The target is UMP-CMP kinase isoform 2 from Digenea.

Target sequence: MRFNICFVLGGPGAGKGTVCQQIVKEYGFVHLSAGELLREARDSSDSEFASKIQMHMKNGTIVPAKITCGLLYQAMKKNYENAKCTNFLVDGFPRNDDNRLCWEEDLSTSTVLKRVIVLECPDDVCVQRCLGRHSNRIDDNEETLKLRIKQFKEQCMPVIQFYEKQNLVTRIDANKSIPEVYEQVRQMMQTLNFNCK

Starting minibinder sequence: MNLREFIKTLNREQRRLVRLFVRLILRDFRRGLRISVRIRERMTKKQFRKFAVFFMEDHGSDFKDKDQLKLLDDYFFDDYISN

Co-folded model of the target and the binder:
């Protein structure tokens, strides 16, 4: 049994949340947020990962991608066991090439990567969207946001290039209205088959 | 290690800012947040991650406003999963 995966890549202000919610609503995918799974595991007394996450945090080191991959797969298995879900949107992972390598090593035999959805948005548009929404981000200012967007794009570049060579990347023009962005997503989804094997 | 012990590992400017943050964040949340940005700018990423953990362990339960606690936790947590 292999789970069907779509990665959703996009920097701050690119509209990932809205797109993910729309895909969940129309196609019944389960949305998995890597960041939320890590936070939940950190705070859980029952998680096998809690002590390792806390150890890395106290040492000032980032949490290894292998832990994140484990949490993602655990979430997929739980959703399959509870509701027979086989189709997942993965948000917030991979963020860099180390994450991609870990996914390929640990999860490629248990999953089928169907598409990498890349939300593309000019930096200035993303900045204005972040500044204009009801955001409680502590360091939201134009200069800081531009730097964060640039760093995100640079870290994701090797990930996108790797999957682009396999014809798995769909680039979405996120500098459009919400319905126009989603129509591009719908066109992509019509080309894909999410049946289990 | 706890926050008090962590503070001893910092330079003078860093210690001053951390102590200011601890005094302000519960009393004047917005001003405390601005101090945390200054702390982040003056620490290595490794130092800032440690600061965040030790502060939340020692003072996280002191927050009465759950929305404030969540905002601060979200801000701190980004540094554990960002490169």
């Amino acid at each position: 049994m292999r789970f069907n995966i779509c990665f959703v890549l996009g920097g701050p202000g690119a509209g990932k949340g809205t797109v993910c919610q729309q895909i969940v609503k129309e196609y019944g995918f389960v949305h998995l947020s890597a960041g939320e799974l890590l936070r939940e595991a950190r705070d859980s007394s029952d998680s096998e990962f809690a002590s390792k996450i806390q150890m890395h945090m106290k040492n000032g080191t980032i949490v290894p991608a292998k832990i994140t991959c484990g949490l993602l797969y655990q979430a997929m298995k739980k959703n399959y066991e509870n509701a027979k879900c086989t189709n997942f949107l993965v948000d917030g992972f991979p963020r860099n090439d180390d994450n991609r390598l870990c996914w390929e090593e640990d999860l490629s035999t248990s999953t089928v990567l169907k598409r990498v959805i890349v939300l593309e948005c000019p930096d200035d548009v993303c900045v204005q969207r972040c500044l204009g929404r009801h955001s409680n981000r502590i360091d939201d200012n134009e200069e800081t946001l531009k730097l964060r967007i640039k760093q995100f794009k640079e870290q994701c570049m090797p990930v996108i290039q790797f999957y682009e060579k396999q014809n798995l990347v769909t680039r979405i023009d996120a500098n459009k209205s919400i319905p126009e962005v989603y129509e591009q997503v719908r066109q992509m989804m019509q080309t894909l088959n999410f049946n289990c094997k | 290690m706890n926050l008090r012990e962590f503070i001893k590992t910092l330079n003078r400017e860093q210690r001053r800012l951390v102590r200011l943050f601890v005094r302000l964040i519960l009393r004047d949340f917005r001003r405390g947040l601005r101090i945390s940005v200054r702390i982040r700018e003056r620490m290595t990423k490794k130092q800032f991650r440690k600061f965040a953990v030790f502060f939340m362990e020692d003072h996280g339960s002191d927050f009465k406003d759950k929305d404030q606690l969540k905002l601060l936790d979200d801000y701190f947590f980004d540094d554990y999963i960002s490169n």

All structures and changes in binding described here are computed predictions, not laboratory measurements.

## K46Q with K50N

Would the binder bind better or worse after K46Q and K50N? Far worse, by prediction. In binder helix 4, Lys46 rests against target Gly60, and Lys50 against target Lys58 and Asn59. The variant cannot be placed reliably, so its contacts are unknown. The lysines' reach or charge may matter, but neither replacement can be blamed alone. The starting design remains the incumbent, the best so far.

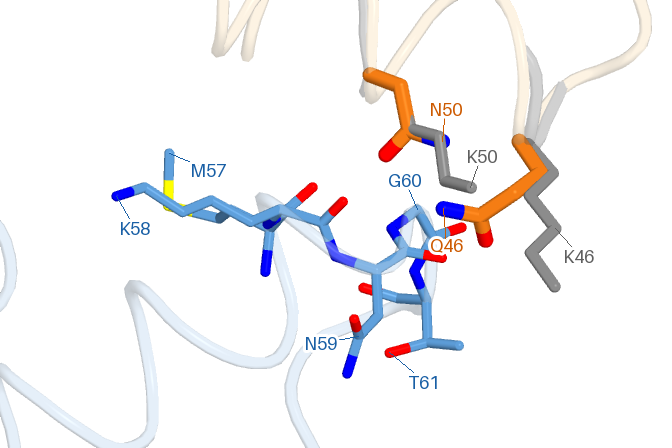
K46Q and K50N are overlaid on the earlier pose near target Lys58, Asn59 and Gly60, with old side chains gray, new ones orange and target residues blue. Throughout, dashed lines are the polar contacts of just the one model drawn; the text counts only contacts that most of the models share.

## V53D

Would V53D tighten or loosen the grip on the target? Loosen it, the prediction says. Val53, in binder helix 4, lies against target Met57 and Lys58, while the aspartate design has no dependable placement. A short, charged side chain probably suits the nonpolar methionine poorly, even with a lysine nearby. The incumbent stays.

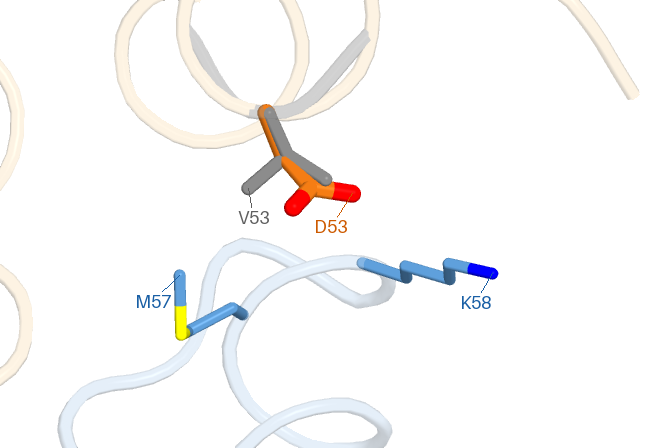
V53D is overlaid on the earlier pose beside target Met57 and Lys58.

## N83L

What is the verdict on N83L? Neutral for predicted binding. The binder's terminal loop residue only grazes target Ile62, Asn96 and Gln155, whether it is asparagine or leucine. With so little contact, a hydrophobic side chain presumably has little to gain, and Asn83 is retained.

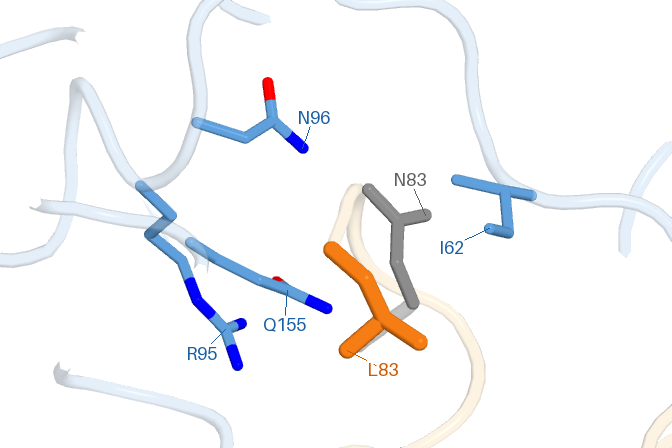
N83L is shown with target Ile62, Asn96 and Gln155.

## V53Y

If we introduce V53Y, should we expect the binder to improve? Yes, a large improvement is expected. Tyrosine meets the same target residues as valine, Met57 and Lys58, but its broad ring may cover the methionine and the lysine's hydrocarbon stem more fully. The gain comes despite lost salt bridges from binder Glu57 to target Lys58 and from binder Asp73 to target Arg39. This design becomes the incumbent.

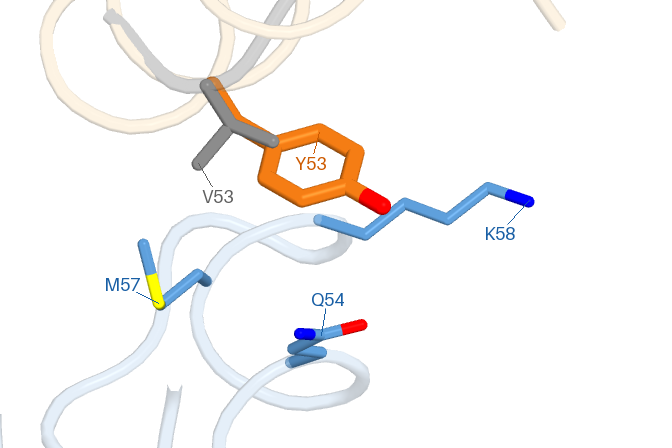
V53Y is shown with target Gln54, Met57 and Lys58.

## F77D with Y80W

What is the net effect of giving the incumbent F77D and Y80W? A large loss in predicted binding. In binder helix 5, Phe77 nestles among target Leu38, Arg39, Arg42, Ile53 and Met57. Binder Tyr80 also touches that methionine, and its backbone hydrogen-bonds to the backbone of target Val63. The variant's placement is uncertain. Putting a charge where the phenyl ring sits is plausibly costly, though the bulkier tryptophan may contribute. Both replacements are dropped.

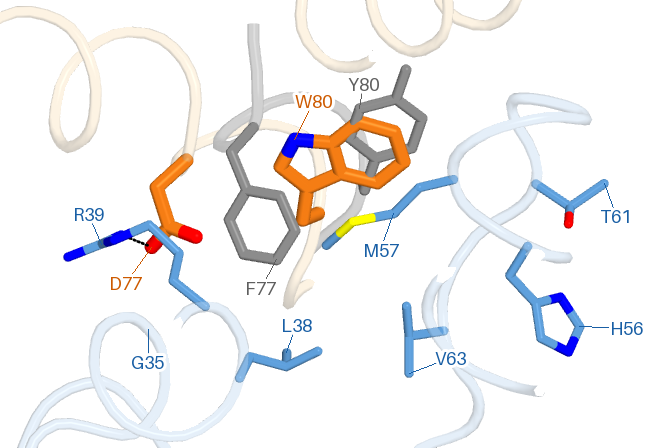
F77D and Y80W are shown with target Leu38, Arg39, Met57 and Val63.

## L71A

How does L71A look for binding? Promising: modelled binding improves. Leu71, in binder helix 5, makes only glancing contact with target Asn136, and alanine does the same, so the contacts do not explain the gain. L71A joins V53Y in the incumbent.

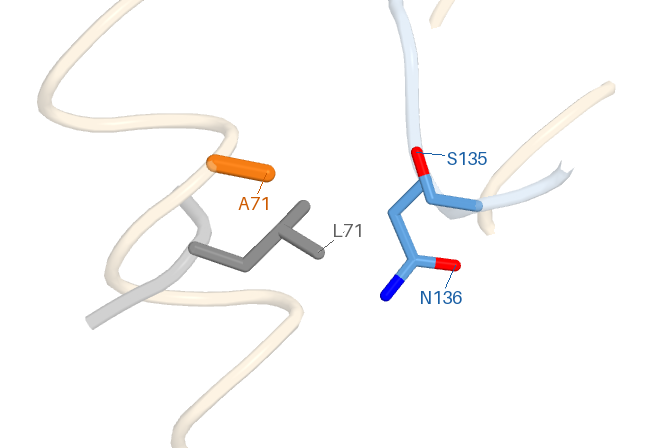
L71A is shown with target Ser135 and Asn136.

## L33Y with R34Y

Would binding be better or worse after L33Y and R34Y? Worse, as computed. In binder helix 3, Leu33 leans on target Ile138. Tyr33 keeps that contact, hydrogen-bonds to the isoleucine's backbone and reaches target Thr144. Binder position 34 has no steady partner before or after. These contacts leave the decline unexplained, and show that an extra hydrogen bond need not mean a better design. The incumbent stands.

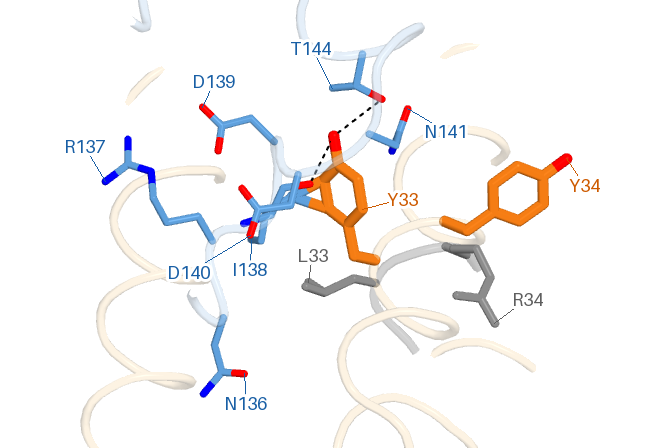
L33Y and R34Y are shown with target Ile138, Asn141 and Thr144.

## K46R

Would K46R tighten or loosen the binder's hold? Likely neither, by prediction. Arginine preserves the lysine's positive charge and its contact with target Gly60, adding a hydrogen bond to the backbone of target Asn59. Elsewhere, binder Leu33 gains contact with target Asn141, and binder Arg34 with target Glu143. The additions bring no evident benefit, and Lys46 stays.

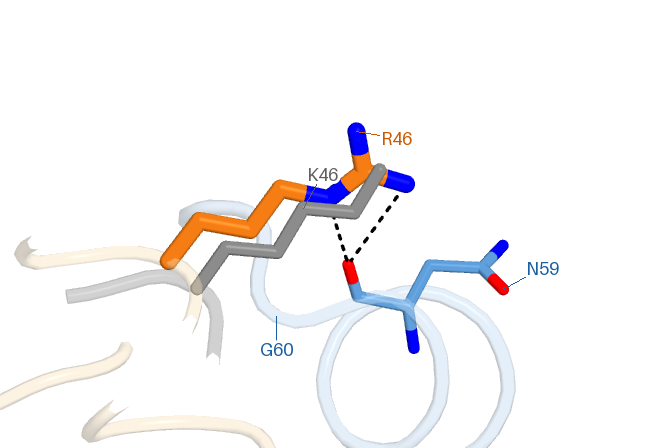
K46R is shown with target Asn59 and Gly60.

## F77A

What is the verdict on F77A? Strongly detrimental to predicted binding. Alanine gives up the ring's contacts with target Leu38, Arg39, Arg42, Ile53 and Met57, and merely brushes target Gly35 and Arg95. The binder shifts, making new contacts through helix 3, while its Phe54 leaves target Lys58 and its Asp73 loses a salt bridge to target Arg42. This suggests that bulk at position 77 helps seat the whole binder. Phe77 is kept.

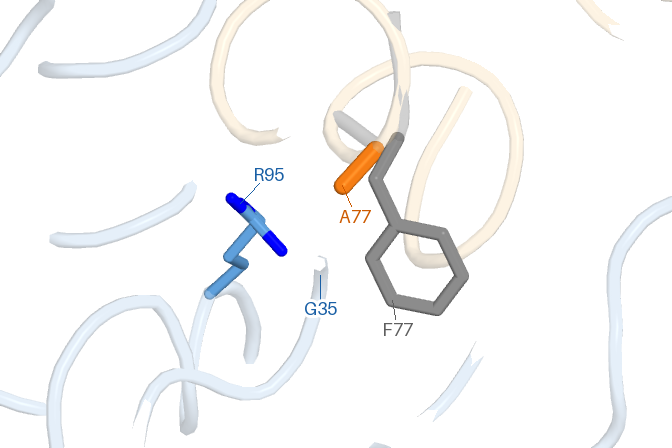
F77A is shown near target Gly35 and Arg95, with the old binder overlaid on the new pose.

## L33I

If we make L33I, should the binder improve? No, expect no meaningful change. Isoleucine touches target Ile138 just as leucine does, and binder Phe29 now touches it too. Either medium-sized hydrophobic side chain seems to suit this spot on a target loop. The incumbent keeps Leu33.

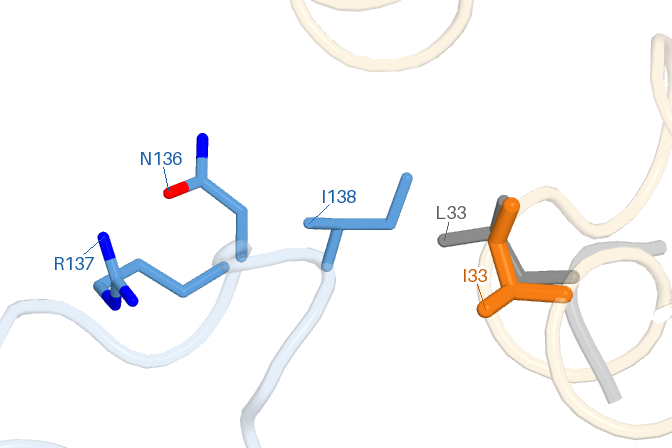
L33I is shown with target Asn136, Arg137 and Ile138.

## F77L with D78V

What is the net effect of F77L and D78V together? Essentially none on computed binding. Leu77 covers a smaller patch than phenylalanine, meeting target Gly35 and Leu38. Next door in helix 5, Val78 trades the aspartate's salt bridge with target Arg95 for contact with target Arg148. Binder Asp73 regains its bridge to target Arg39, but binder Asp74 lies near the similarly charged target Glu36. Gains and losses may cancel, and neither replacement is adopted.

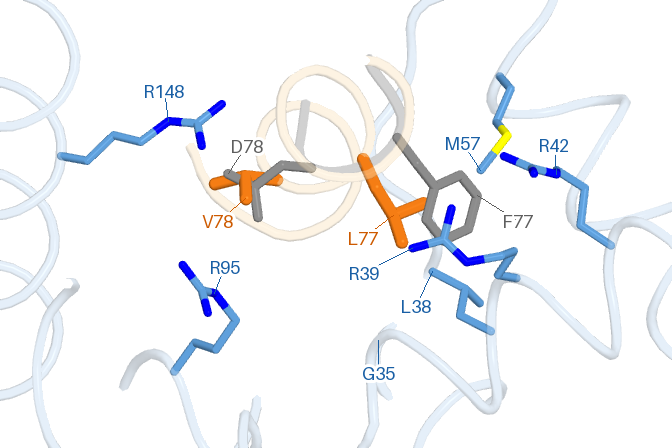
F77L and D78V are shown with target Gly35, Leu38, Arg95 and Arg148.

## K46Y

How does K46Y look for binding? Unremarkable, with predicted binding about level. Tyrosine lies against target Gly60 as lysine does. Binder Lys50 gains a hydrogen bond to the backbone of target Lys58, while binder Phe54 loses touch with that residue. A positive charge at position 46 therefore seems dispensable, though the incumbent is unchanged.

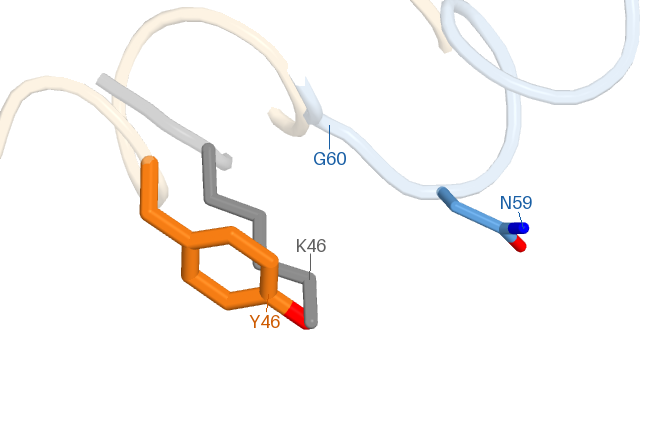
K46Y is shown with target Asn59 and Gly60.

## F29M with F77L

Would the binder do better or worse with F29M and F77L? Neither, it is expected to bind similarly. Position 29, in binder helix 3, only skims target Asn136 with either side chain. Binder Leu77 holds on to target Leu38 and Arg39 but gives up Arg42, Ile53 and Met57. Leucine apparently supplies enough nonpolar bulk where alanine does not, although it is not tested alone. This design is set aside.

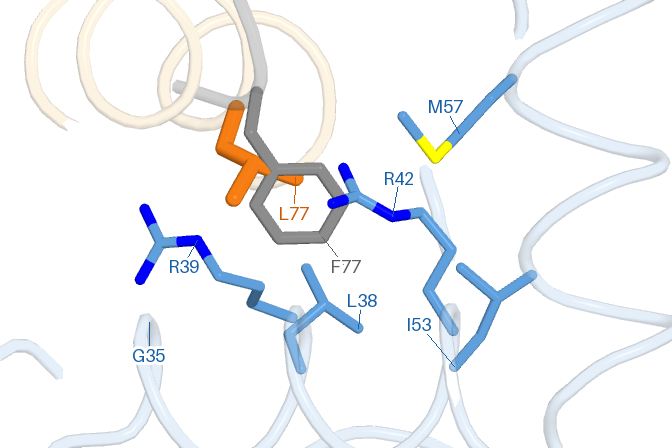
F77L is shown with target Leu38, Arg39, Arg42, Ile53 and Met57.

## Y53Q

Would Y53Q tighten or loosen the grip? Loosen it greatly, as modelled. Glutamine still touches target Met57, but both it and binder Phe54 are out of contact with target Lys58. New contacts, including a hydrogen bond from binder Tyr80 to the backbone of target Met57, do not make up the difference. A slender polar side chain probably cannot replace the ring's flat surface. Tyr53 stays.

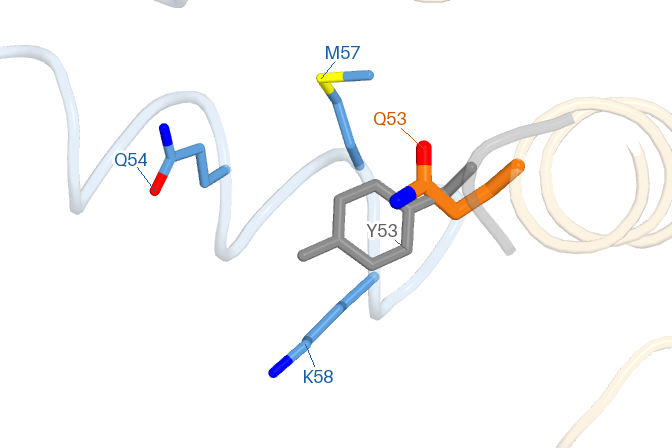
Y53Q is shown with target Gln54, Met57 and Lys58.

## Y53E

What is the verdict on Y53E? Highly detrimental, the prediction says. Glutamate keeps the tyrosine's contact with target Met57 but loses target Lys58, forming no salt bridge despite the opposite charge. Binder Phe54 again loses that lysine too. The resemblance to glutamine suggests that the missing ring matters more than the added charge. The incumbent holds.

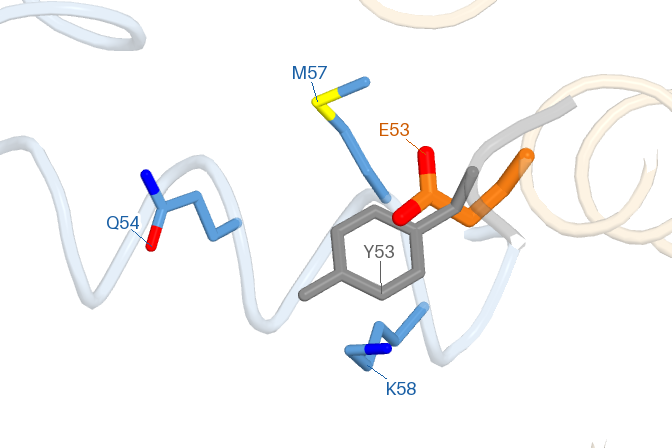
Y53E is shown with target Gln54, Met57 and Lys58.

## R34N with D74E

If we introduce R34N and D74E, should we expect an improvement? Yes, better binding is predicted. In binder helix 3, Arg34 has no steady partner, whereas Asn34 hydrogen-bonds to target Asn141 and touches target Glu143. Binder Leu33 also reaches target Asn141. In helix 5, the longer Glu74 keeps the aspartate's salt bridge to target Arg39 and also lies against that arginine, while binder Lys70 no longer holds a like charge near it. Either replacement could be responsible, and both enter the incumbent.

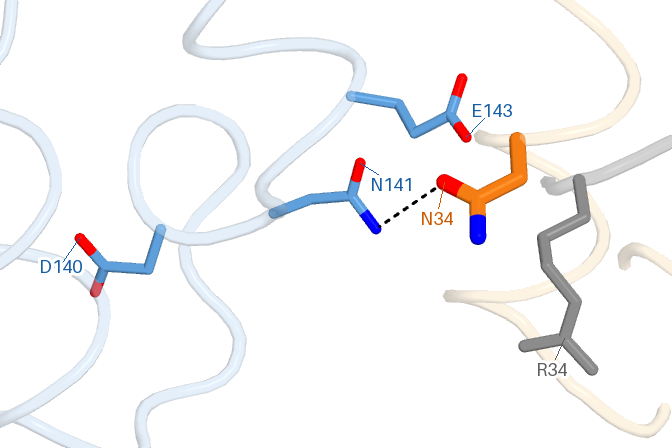
R34N is shown with target Asp140, Asn141 and Glu143.

## The best design

Which design comes out on top? The one carrying R34N, V53Y, L71A and D74E. It is predicted to bind far better than the start, and its interface is modelled with confidence.

Its sequence is: MNLREFIKTLNREQRRLVRLFVRLILRDFRRGLNISVRIRERMTKKQFRKFAYFFMEDHGSDFKDKDQLKALDEYFFDDYISN

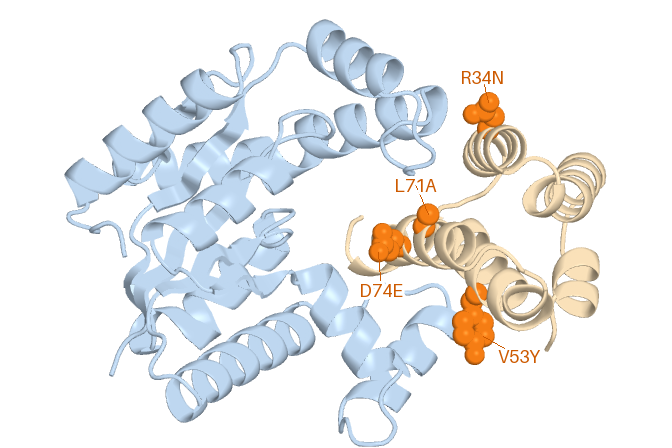
The whole complex is shown with the target pale blue, the binder pale orange and side chains that differ from the start as orange spheres.

## What the target wants

Which positions carry the interface? The predictions most clearly favor an aromatic ring, here tyrosine, at binder position 53 against target Met57 and Lys58, and a sizeable hydrophobic side chain at 77 beside target Leu38. Phenylalanine serves there, and leucine appears tolerated. Around these, the best design pairs its acidic Asp73, Glu74 and Asp78 with target Arg42, Arg39 and Arg95, respectively. The predictions also favor binder Ala71 over leucine, and Asn34 together with Glu74. They accept leucine or isoleucine at 33, against target Ile138, and allow some freedom at 46 and 83.

What should a binder avoid? The predictions disfavor aspartate, glutamate or glutamine at 53 and alanine at 77. They also count against K46Q with K50N, F77D with Y80W, and L33Y with R34Y, each judged only as a pair.